The starting design was an antibody Fv modelled against a chitin-binding type-2 domain-containing protein from Eumalacostraca, of which the sequence below may represent a single domain. All structures and binding effects described here were computed, and none was measured.

Target: MDRSAYYADTDNDCQIFHVCLPIEDDAGQIVETAHFSFICGNQTIFDQSTLTCNDEENALPCDEAKNFYDVINAEFGVLPEQ

Starting design: VH: DVQLQESGPSLVKPSQTLSLTCSVTGDSVAIHIWSWIRKFPGNRLEYMGYVEIFGLTFYNPSLKSRISITRDTSKNQYYLDLNSVTTEDTATYYCANFLGVYWGQGTLVTVSA VL: DIVLTQSPATLSVTPGNSVSLSCRASQSIEEALHWYQQKSHESPRLLIKYVSYKMSGIPSRFRGRGRGTRFRLSINSVETEDFGMYFCQQSYRRPHTFGGGTKLEIK

The predicted pose of the binder on its target:
């Protein structure tokens, strides 16, 4: 079951990104979703549209990142309704 | 500057395993999603699969259980293993990130007895 | 799998003229359509992501448009460095798939 989700942290100028990862029990059932945070290194930001840490000049502008949350994460599975 | 470089054999015999290495410089293998893409004679491209940050993988169903993509963060490398190759696996193999922002130079692998 | 059909297979053009390359998807891929250029003996190069977002360094003469199942890449006033192969790629559903390519060549 591939339900990973990736989010640029727009409150930190996309210098941080978050990964939500399903946690399964021994029977393969999802019992929780873990949340991890990563820092893009070497003066890069997380480009939400390509899921890549890249130089700010080459990356999707951080203020556009939220526009890509749904389209990118849909690839990894069905997004929950709000 | 992120750079990718493929390495491995250029000739593999049928029924053997094709093993390639992608060496990454300029950033950590651990914080990106890495893929393998191949180009067949005749200019057809195939997205083979990828490995996510926590090791979850996606493999193209056309390759089923023949493919394995793995990483070694201590060497800053990731790998392709393709089992039981045939002449139809002859192609130029590229390492790339998830959406092809970064590409290696490509390596031609010929499968021939 | 989502099939991407590119047309024409070969497009001959005199430099200075404009062209439009077509990519059609077998089902809606919304705006998850990307364009790559590949010149002889080079790796593919991402030109445009998500239909219309040009990558850094891509000349303004390149423009993408489309949504759903029909997509086009326009090159206004083709220059000699533009000749080569062009591929569309979808990332809407796994596996990601590529079109068969359009060869842009000098007329």
């Amino acid at each position: 079951m591939d339900r990973s989700a990736y989010y640029a942290d727009t409150d930190n100028d996309c210098q941080i990104f978050h990964v939500c990862l399903p946690i399964e029990d021994d029977a393969g059932q999802i019992v929780e979703t873990a949340h991890f945070s990563f820092i893009c290194g070497n003066q890069t930001i997380f480009d939400q549209s390509t899921l890549t840490c890249n130089d700010e000049e080459n990356a999707l502008p951080c203020d556009e990142a939220k526009n890509f949350y749904d389209v990118i994460n849909a690839e990894f599975g069905v997004l929950p309704e709000q | 500057d992120v750079q990718l470089q493929e390495s491995g054999p250029s000739l593999v015999k049928p029924s053997q395993t094709l093993s390639l290495t992608c060496s990454v410089t300029g950033d950590s293998v651990a914080i990106h999603i890495w893929s393998w893409i191949r180009k067949f004679p005749g200019n057809r491209l195939e997205y083979m699969g990828y490995v996510e940050i926590f090791g979850l993988t996606f493999y193209n169903p056309s390759l089923k259980s023949r493919i394995s993509i793995t990483r070694d963060t201590s060497k800053n490398q990731y790998y392709l293993d393709l089992n039981s190759v045939t002449t139809e696996d002859t192609a130029t193999y590229y390492c790339a990130n998830f959406l092809g922002v970064y590409w290696g130079q490509g390596t031609l692998v010929t499968v021939s007895a | 799998d989502i099939v991407l059909t590119q047309s024409p297979a070969t497009l001959s053009v005199t430099p200075g003229n404009s062209v439009s390359l077509s990519c059609r998807a077998s089902q809606s891929i919304e705006e998850a359509l990307h364009w790559y250029q590949q010149k002889s003996h080079e790796s593919p190069r991402l030109l445009i992501k998500y239909v219309s977002y040009k990558m850094s360094g891509i000349p303004s003469r390149f423009r993408g448009r489309g949504r759903g199942t029909r997509f086009r890449l326009s090159i206004n006033s083709v220059e000699t460095e533009d000749f080569g192969m062009y591929f569309c790629q979808q990332s809407y559903r796994r596996p990601h798939t590529f079109g068969g390519g359009t060869k842009l060549e000098i007329k």

Residues are numbered sequentially along each chain, not by an antibody scheme. VH covered a largely hydrophobic surface: in CDR-H2, Ile53 lay against target Tyr6, Phe17 and Phe38, and Phe54 against target Val19, Leu21, Phe36 and Phe38. VH Ile33 and Phe98 both met target Leu51 and Phe76, while other CDR-H3 residues followed the target from Thr50 to Asn54. VL Tyr50 and Tyr53 rested on target Phe68, VL Lys49 paired with target Asp47, and VL Arg94 and His96 met target Glu75. Each variant was built on, and compared with, the best design so far, termed the template.

## Variant 1: VH Ile31→Leu

VH Ile31, in CDR-H1, only grazed target Phe17, Phe38, Ile39 and Cys53. Exchanging it for leucine left predicted binding essentially unchanged, and the template was kept. Leucine settled against target Phe38, but rearranging a side chain of the same size apparently offered little.

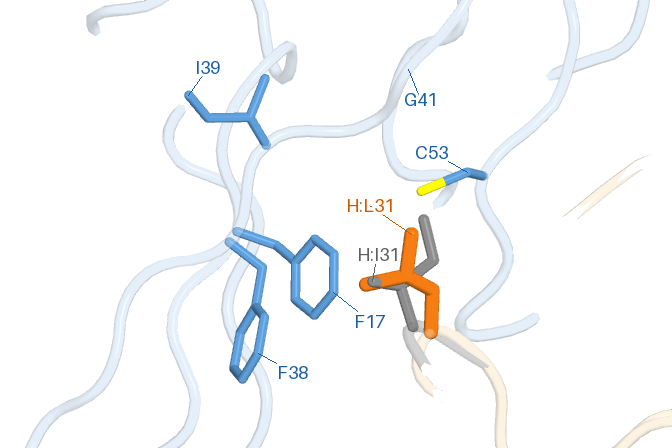
VH Ile31→Leu, with the old side chain in gray, the new one in orange, and target Phe17, Phe38, Ile39, Gly41 and Cys53 in blue. The close-ups each come from a single predicted structure, whose polar contacts are dashed; a bond that most other predictions lack is treated as absent in the text.

## Variant 2: VH Phe54→Leu

This edit replaced the CDR-H2 ring that lay across target Val19, Leu21, Phe36 and Phe38. It was predicted to strengthen binding, and the variant became the template.

Leucine packed against target Val19 and Phe36. Elsewhere, VH His32 lost contact with target Thr52, and VL Tyr53 lost its hydrogen bond to target Glu64. These losses do not explain the gain, although a smaller aliphatic side chain may have fitted the hydrophobic strands with less strain than a rigid ring.

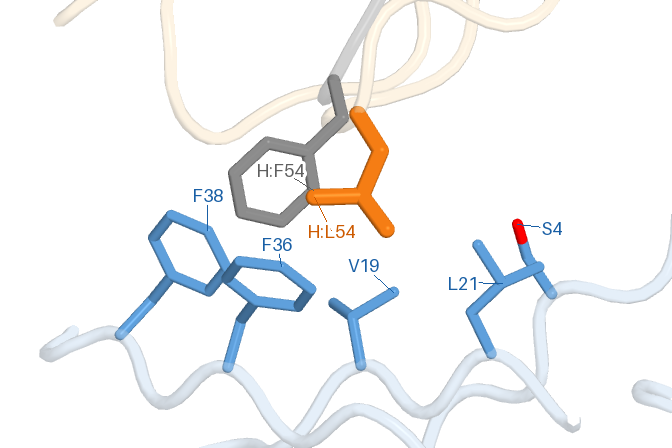
VH Phe54→Leu beside target Ser4, Val19, Leu21, Phe36 and Phe38.

## Variant 3: VH Ala30→Ser

VH Ala30, in CDR-H1, had no persistent contact with the target. The predicted effect of serine was neutral, so the edit was not retained. Serine likewise stayed clear of the target, which presumably left its hydroxyl without a partner across the interface.

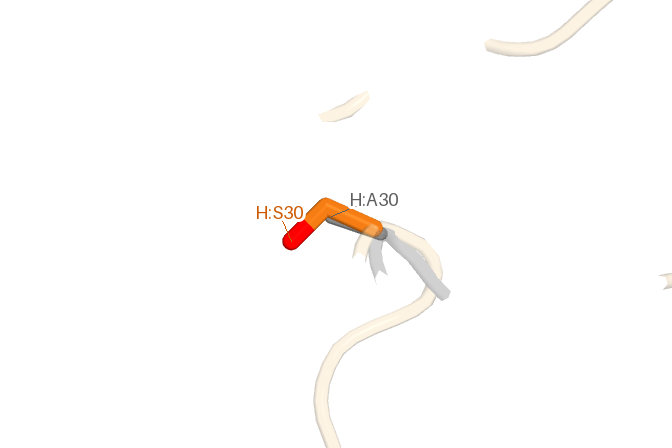
VH Ala30→Ser, with no target residue near enough to be shown.

## Variant 4: VL Ser56→Asn

In CDR-L2, Ser56 sat against target Asn58 and formed a hydrogen bond with it. With asparagine in its place, predicted binding was about the same, and the template stood. Asparagine reproduced both interactions, suggesting that either small polar side chain could satisfy the target's amide.

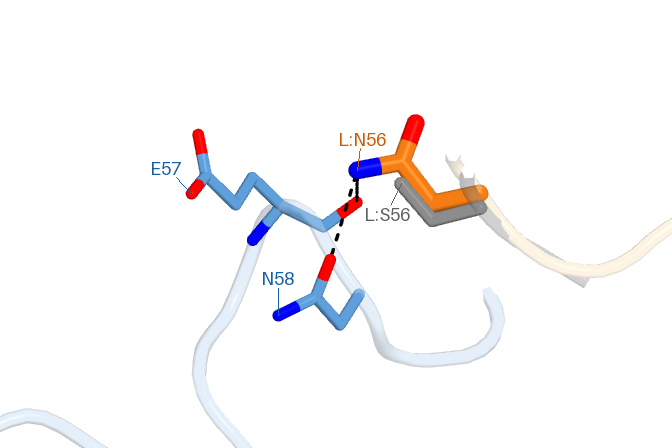
VL Ser56→Asn next to target Glu57 and Asn58.

## Variant 5: VH Val101→Ile

The edit added one carbon to a CDR-H3 side chain that rested on target Thr50. It made no appreciable difference to predicted binding and was set aside. Isoleucine kept the same contact, while VH Leu56 came to lie against target Asp2. The extra carbon seemed to be accommodated without finding new surface to cover.

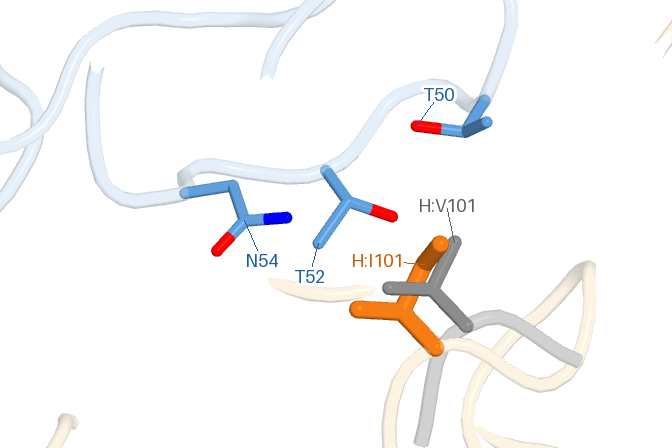
VH Val101→Ile with target Thr50, Thr52 and Asn54.

## Variant 6: VH Leu56→Ile/VL Ala32→Ile

VH Leu56, in CDR-H2, brushed target Asp2 and Ser4, whereas VL Ala32, in CDR-L1, made no lasting contact. When both became isoleucine, the predicted effect was positive, and the pair was carried forward in the template.

VH Ile56 remained marginal, lightly touching target Asp2, Ser4 and Leu21. VL Ile32 reached Val71 on a target helix. This added hydrophobic contact is a plausible source of the gain, but neither edit was tested alone, so their contributions could not be separated.

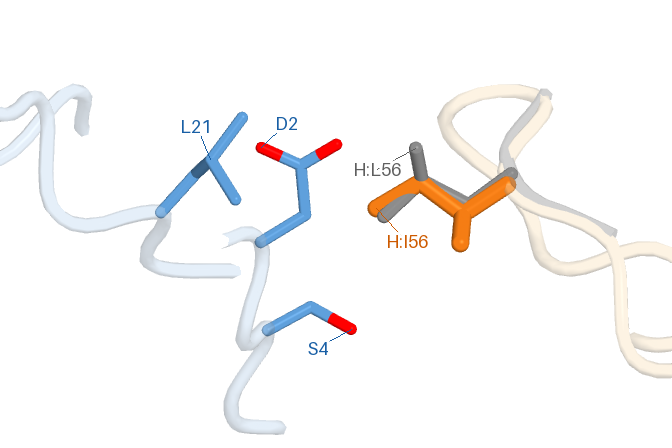
VH Leu56→Ile near target Asp2, Ser4 and Leu21.

## Variant 7: VH Ile31→Ala

In the template, VH Ile31 skirted target Phe17, Phe38, Ile39, Cys40, Gly41 and Cys53. Shortening it to alanine was predicted to weaken binding, and isoleucine stayed.

Alanine retained only a glancing contact with target Phe17. Packing was also lost between VL Lys49 and target Ser49, and between VL Tyr50 and target Val71. Since leucine had been tolerated here, the position probably needed enough nonpolar bulk to cover this patch, even loosely, with the exact shape mattering less.

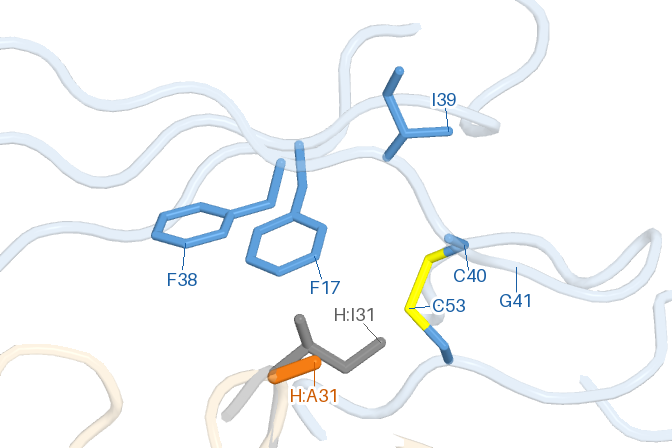
VH Ile31→Ala facing target Phe17, Phe38, Ile39, Cys40, Gly41 and Cys53.

## Variant 8: VL Arg94→Ile

VL Arg94, in CDR-L3, lay along target Glu75 and donated hydrogen bonds to the backbone of target Glu75 and Val78. Isoleucine had a negative predicted effect and was not adopted.

The new residue made no stable target contact. In addition, VL Tyr50 lost its packing with target Val71, as did VL Tyr53 with target Leu60. A short, branched hydrocarbon cannot donate side-chain hydrogen bonds to backbone carbonyls, and it probably also lacked the necessary reach.

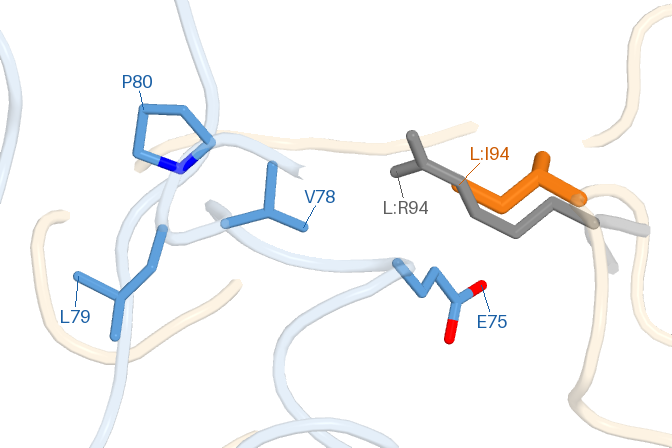
VL Arg94→Ile with target Glu75, Val78, Leu79 and Pro80.

## Variant 9: VL Arg93→Ser

The neighbouring CDR-L3 residue, Arg93, formed a salt bridge with target Glu81. Predicted binding hardly moved when it became serine, and the template was unchanged. Serine did not engage the target. The lost ion pair, near the end of the target chain, may have been too exposed or mobile to contribute much.

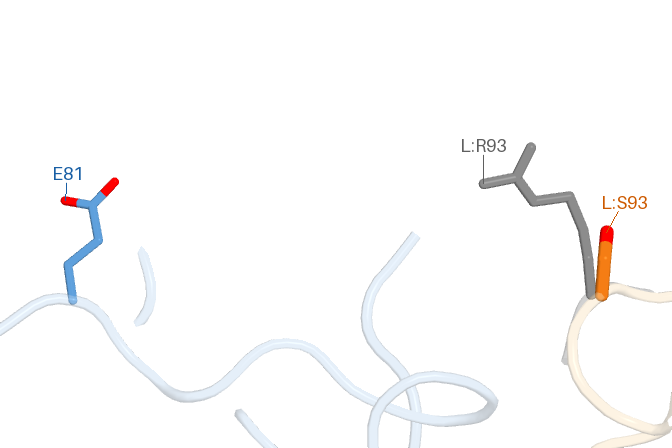
VL Arg93→Ser and target Glu81.

## Variant 10: VL Lys49→Gln

VL Lys49, a framework residue adjoining CDR-L2, made a salt bridge with target Asp47 and both packed against and hydrogen-bonded to target Ser49. Glutamine was predicted to weaken binding, so lysine was kept.

Glutamine formed hydrogen bonds with target Ser49, including its backbone, but the salt bridge was gone. VH Ile31 gained contact with target Phe38, while VH Leu54 parted from target Leu21 and VL Tyr53 from target Phe68. Neutral hydrogen bonding apparently could not replace a positive charge opposite the aspartate.

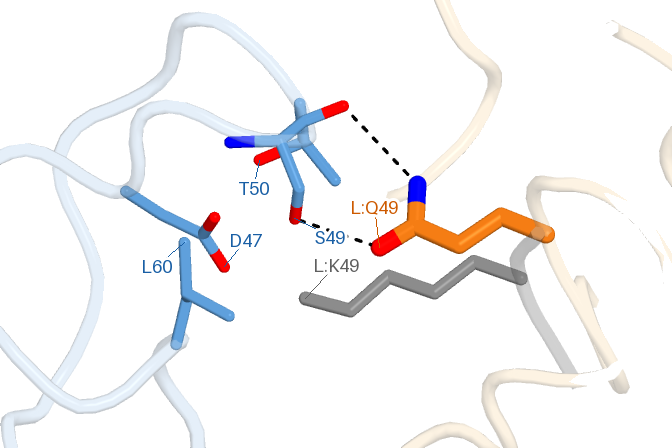
VL Lys49→Gln among target Asp47, Ser49, Thr50 and Leu60.

## Variant 11: VL Arg94→His

Here histidine replaced the arginine that lay against target Glu75 and bonded to the backbone of target Glu75 and Val78. The predicted effect was negative, and the template was retained. Histidine made only faint contact with target Glu75. Together with the isoleucine result, this suggested that polarity alone was insufficient and that arginine's length, charge or both mattered.

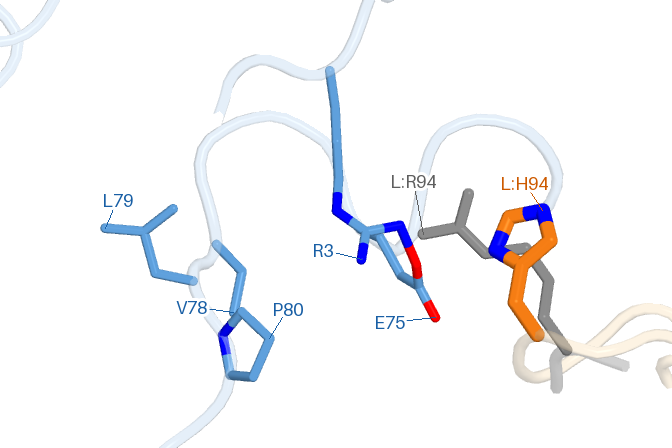
VL Arg94→His near target Arg3, Glu75, Val78, Leu79 and Pro80.

## Variant 12: VH Ala30→Ser/VL Arg93→Ser

Two earlier edits were combined, at VH Ala30, which stood apart from the target, and VL Arg93, which paired with target Glu81. The variant was predicted to bind about as well as the template, and neither edit was kept. Neither serine formed a lasting target contact, consistent with their neutral effects when tested singly.

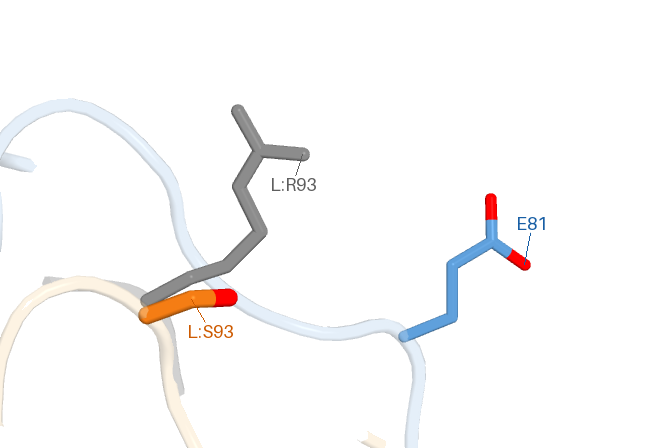
The VL Arg93→Ser edit of the pair, shown with target Glu81.

## Variant 13: VH Ile53→Val

VH Ile53, in CDR-H2, nestled among target Tyr6, Phe17 and Phe38, and its backbone formed a hydrogen bond with that tyrosine. Trimming it to valine was neutral for predicted binding, and the template stayed as it was.

Valine preserved all these interactions. VH Ile31 packed more closely against target Phe17, Phe38 and Cys53, while VL Tyr50 lost contact with target Val71. The aromatic cluster seemed to accept either branched hydrophobic residue, perhaps with VH Ile31 making up for the lost volume.

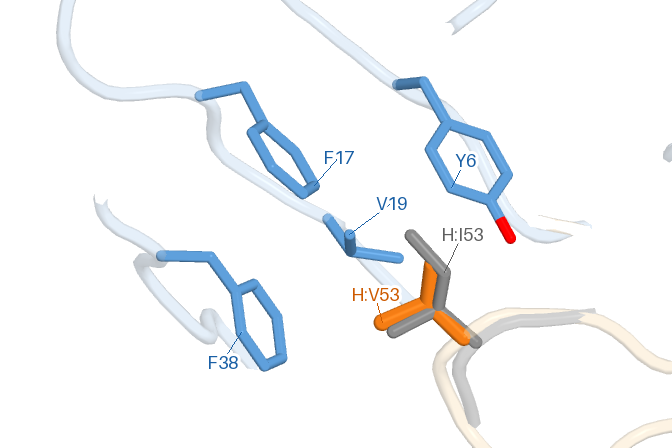
VH Ile53→Val against target Tyr6, Phe17, Val19 and Phe38.

## Variant 14: VH Ile53→Glu

The same isoleucine, in contact with target Tyr6, Phe17 and Phe38, was changed to glutamate. Binding was predicted to weaken, and the edit was dropped.

Glutamate still lay against these aromatic residues and formed a hydrogen bond with target Tyr6. VH Ile31 and Ile56 gained packing with target Phe38 and Leu21, respectively, while VH Leu54 lost contact with target Leu21. Given the tolerance for valine, the likely cost was stripping water from a carboxylate in a nonpolar site with no countercharge.

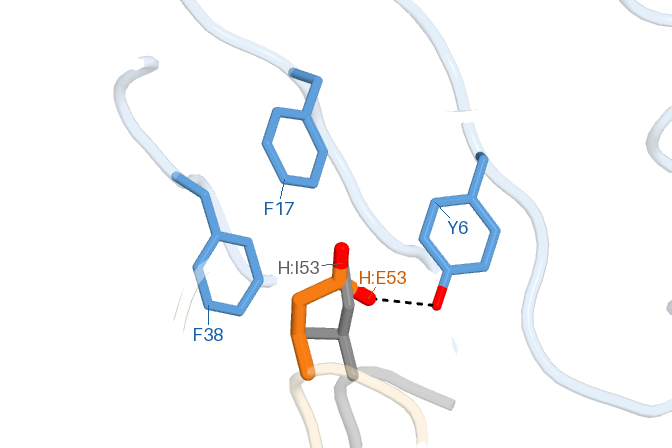
VH Ile53→Glu against target Tyr6, Phe17 and Phe38.

## Variant 15: VH Tyr102→Trp

VH Tyr102, in CDR-H3, rested on target Thr52 and formed hydrogen bonds with target Asn54 and the backbone of target Cys53. Tryptophan was predicted to strengthen binding and entered the template.

It kept the packing with target Thr52 but neither hydrogen bond. VH His32 regained contact with that threonine, whereas VH Asn97 lost its hydrogen bond to it. The contacts alone do not account for the improvement. The broader ring may have covered the target strand better, and the lost bonds may have offered little advantage over bonds to water.

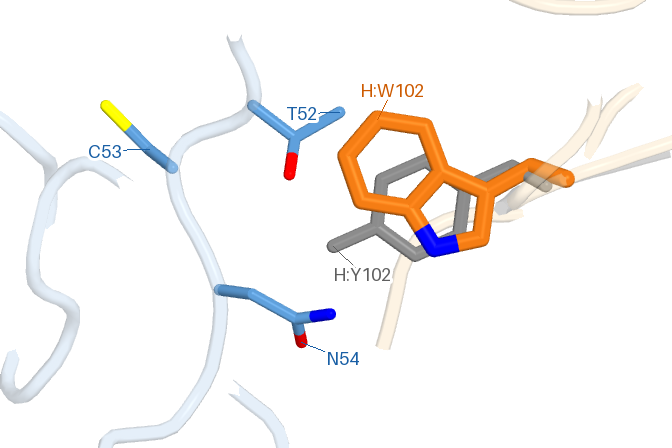
VH Tyr102→Trp alongside target Thr52, Cys53 and Asn54.

## Final design and target preferences

Variant 15 was the best design overall, carrying VH Phe54→Leu/VH Leu56→Ile/VH Tyr102→Trp/VL Ala32→Ile. Together these edits were predicted to strengthen binding greatly relative to the start, and the interface was modelled with confidence.

Final design: VH: DVQLQESGPSLVKPSQTLSLTCSVTGDSVAIHIWSWIRKFPGNRLEYMGYVEILGITFYNPSLKSRISITRDTSKNQYYLDLNSVTTEDTATYYCANFLGVWWGQGTLVTVSA VL: DIVLTQSPATLSVTPGNSVSLSCRASQSIEEILHWYQQKSHESPRLLIKYVSYKMSGIPSRFRGRGRGTRFRLSINSVETEDFGMYFCQQSYRRPHTFGGGTKLEIK

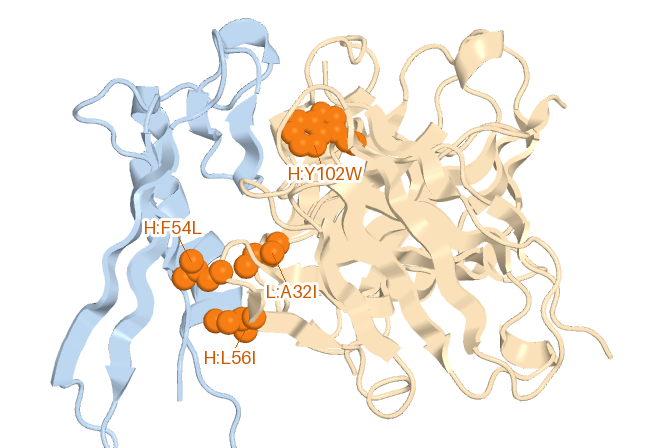
The final complex, with the target in pale blue, the binder in pale orange and the side chains that differ from the start as orange spheres.

The predictions favored aliphatic side chains over the target's hydrophobic strands: isoleucine or valine at VH 53, leucine over phenylalanine at VH 54, and isoleucine or leucine at VH 31. Tryptophan was preferred to tyrosine at VH 102, against target Thr52. Isoleucines at VH 56 and VL 32 were favored as a pair, the latter meeting target Val71. VH Ile33, Glu52 and Phe98 and VL Tyr50, Tyr53 and His96 contacted the target in both the starting and final models, but were never varied.

Among charged positions, the predictions favored lysine at VL 49, opposite target Asp47, and arginine at VL 94, against target Glu75, although the arginine's hydrogen bonds to the target backbone were not present in every model. VH 30, VH 101, VL 56 and VL 93 tolerated the edits tried. The changes to avoid, on these predictions, were cutting VH 31 down to alanine, placing an acid at VH 53, neutralizing VL 49, and giving VL 94 a shorter side chain in place of arginine.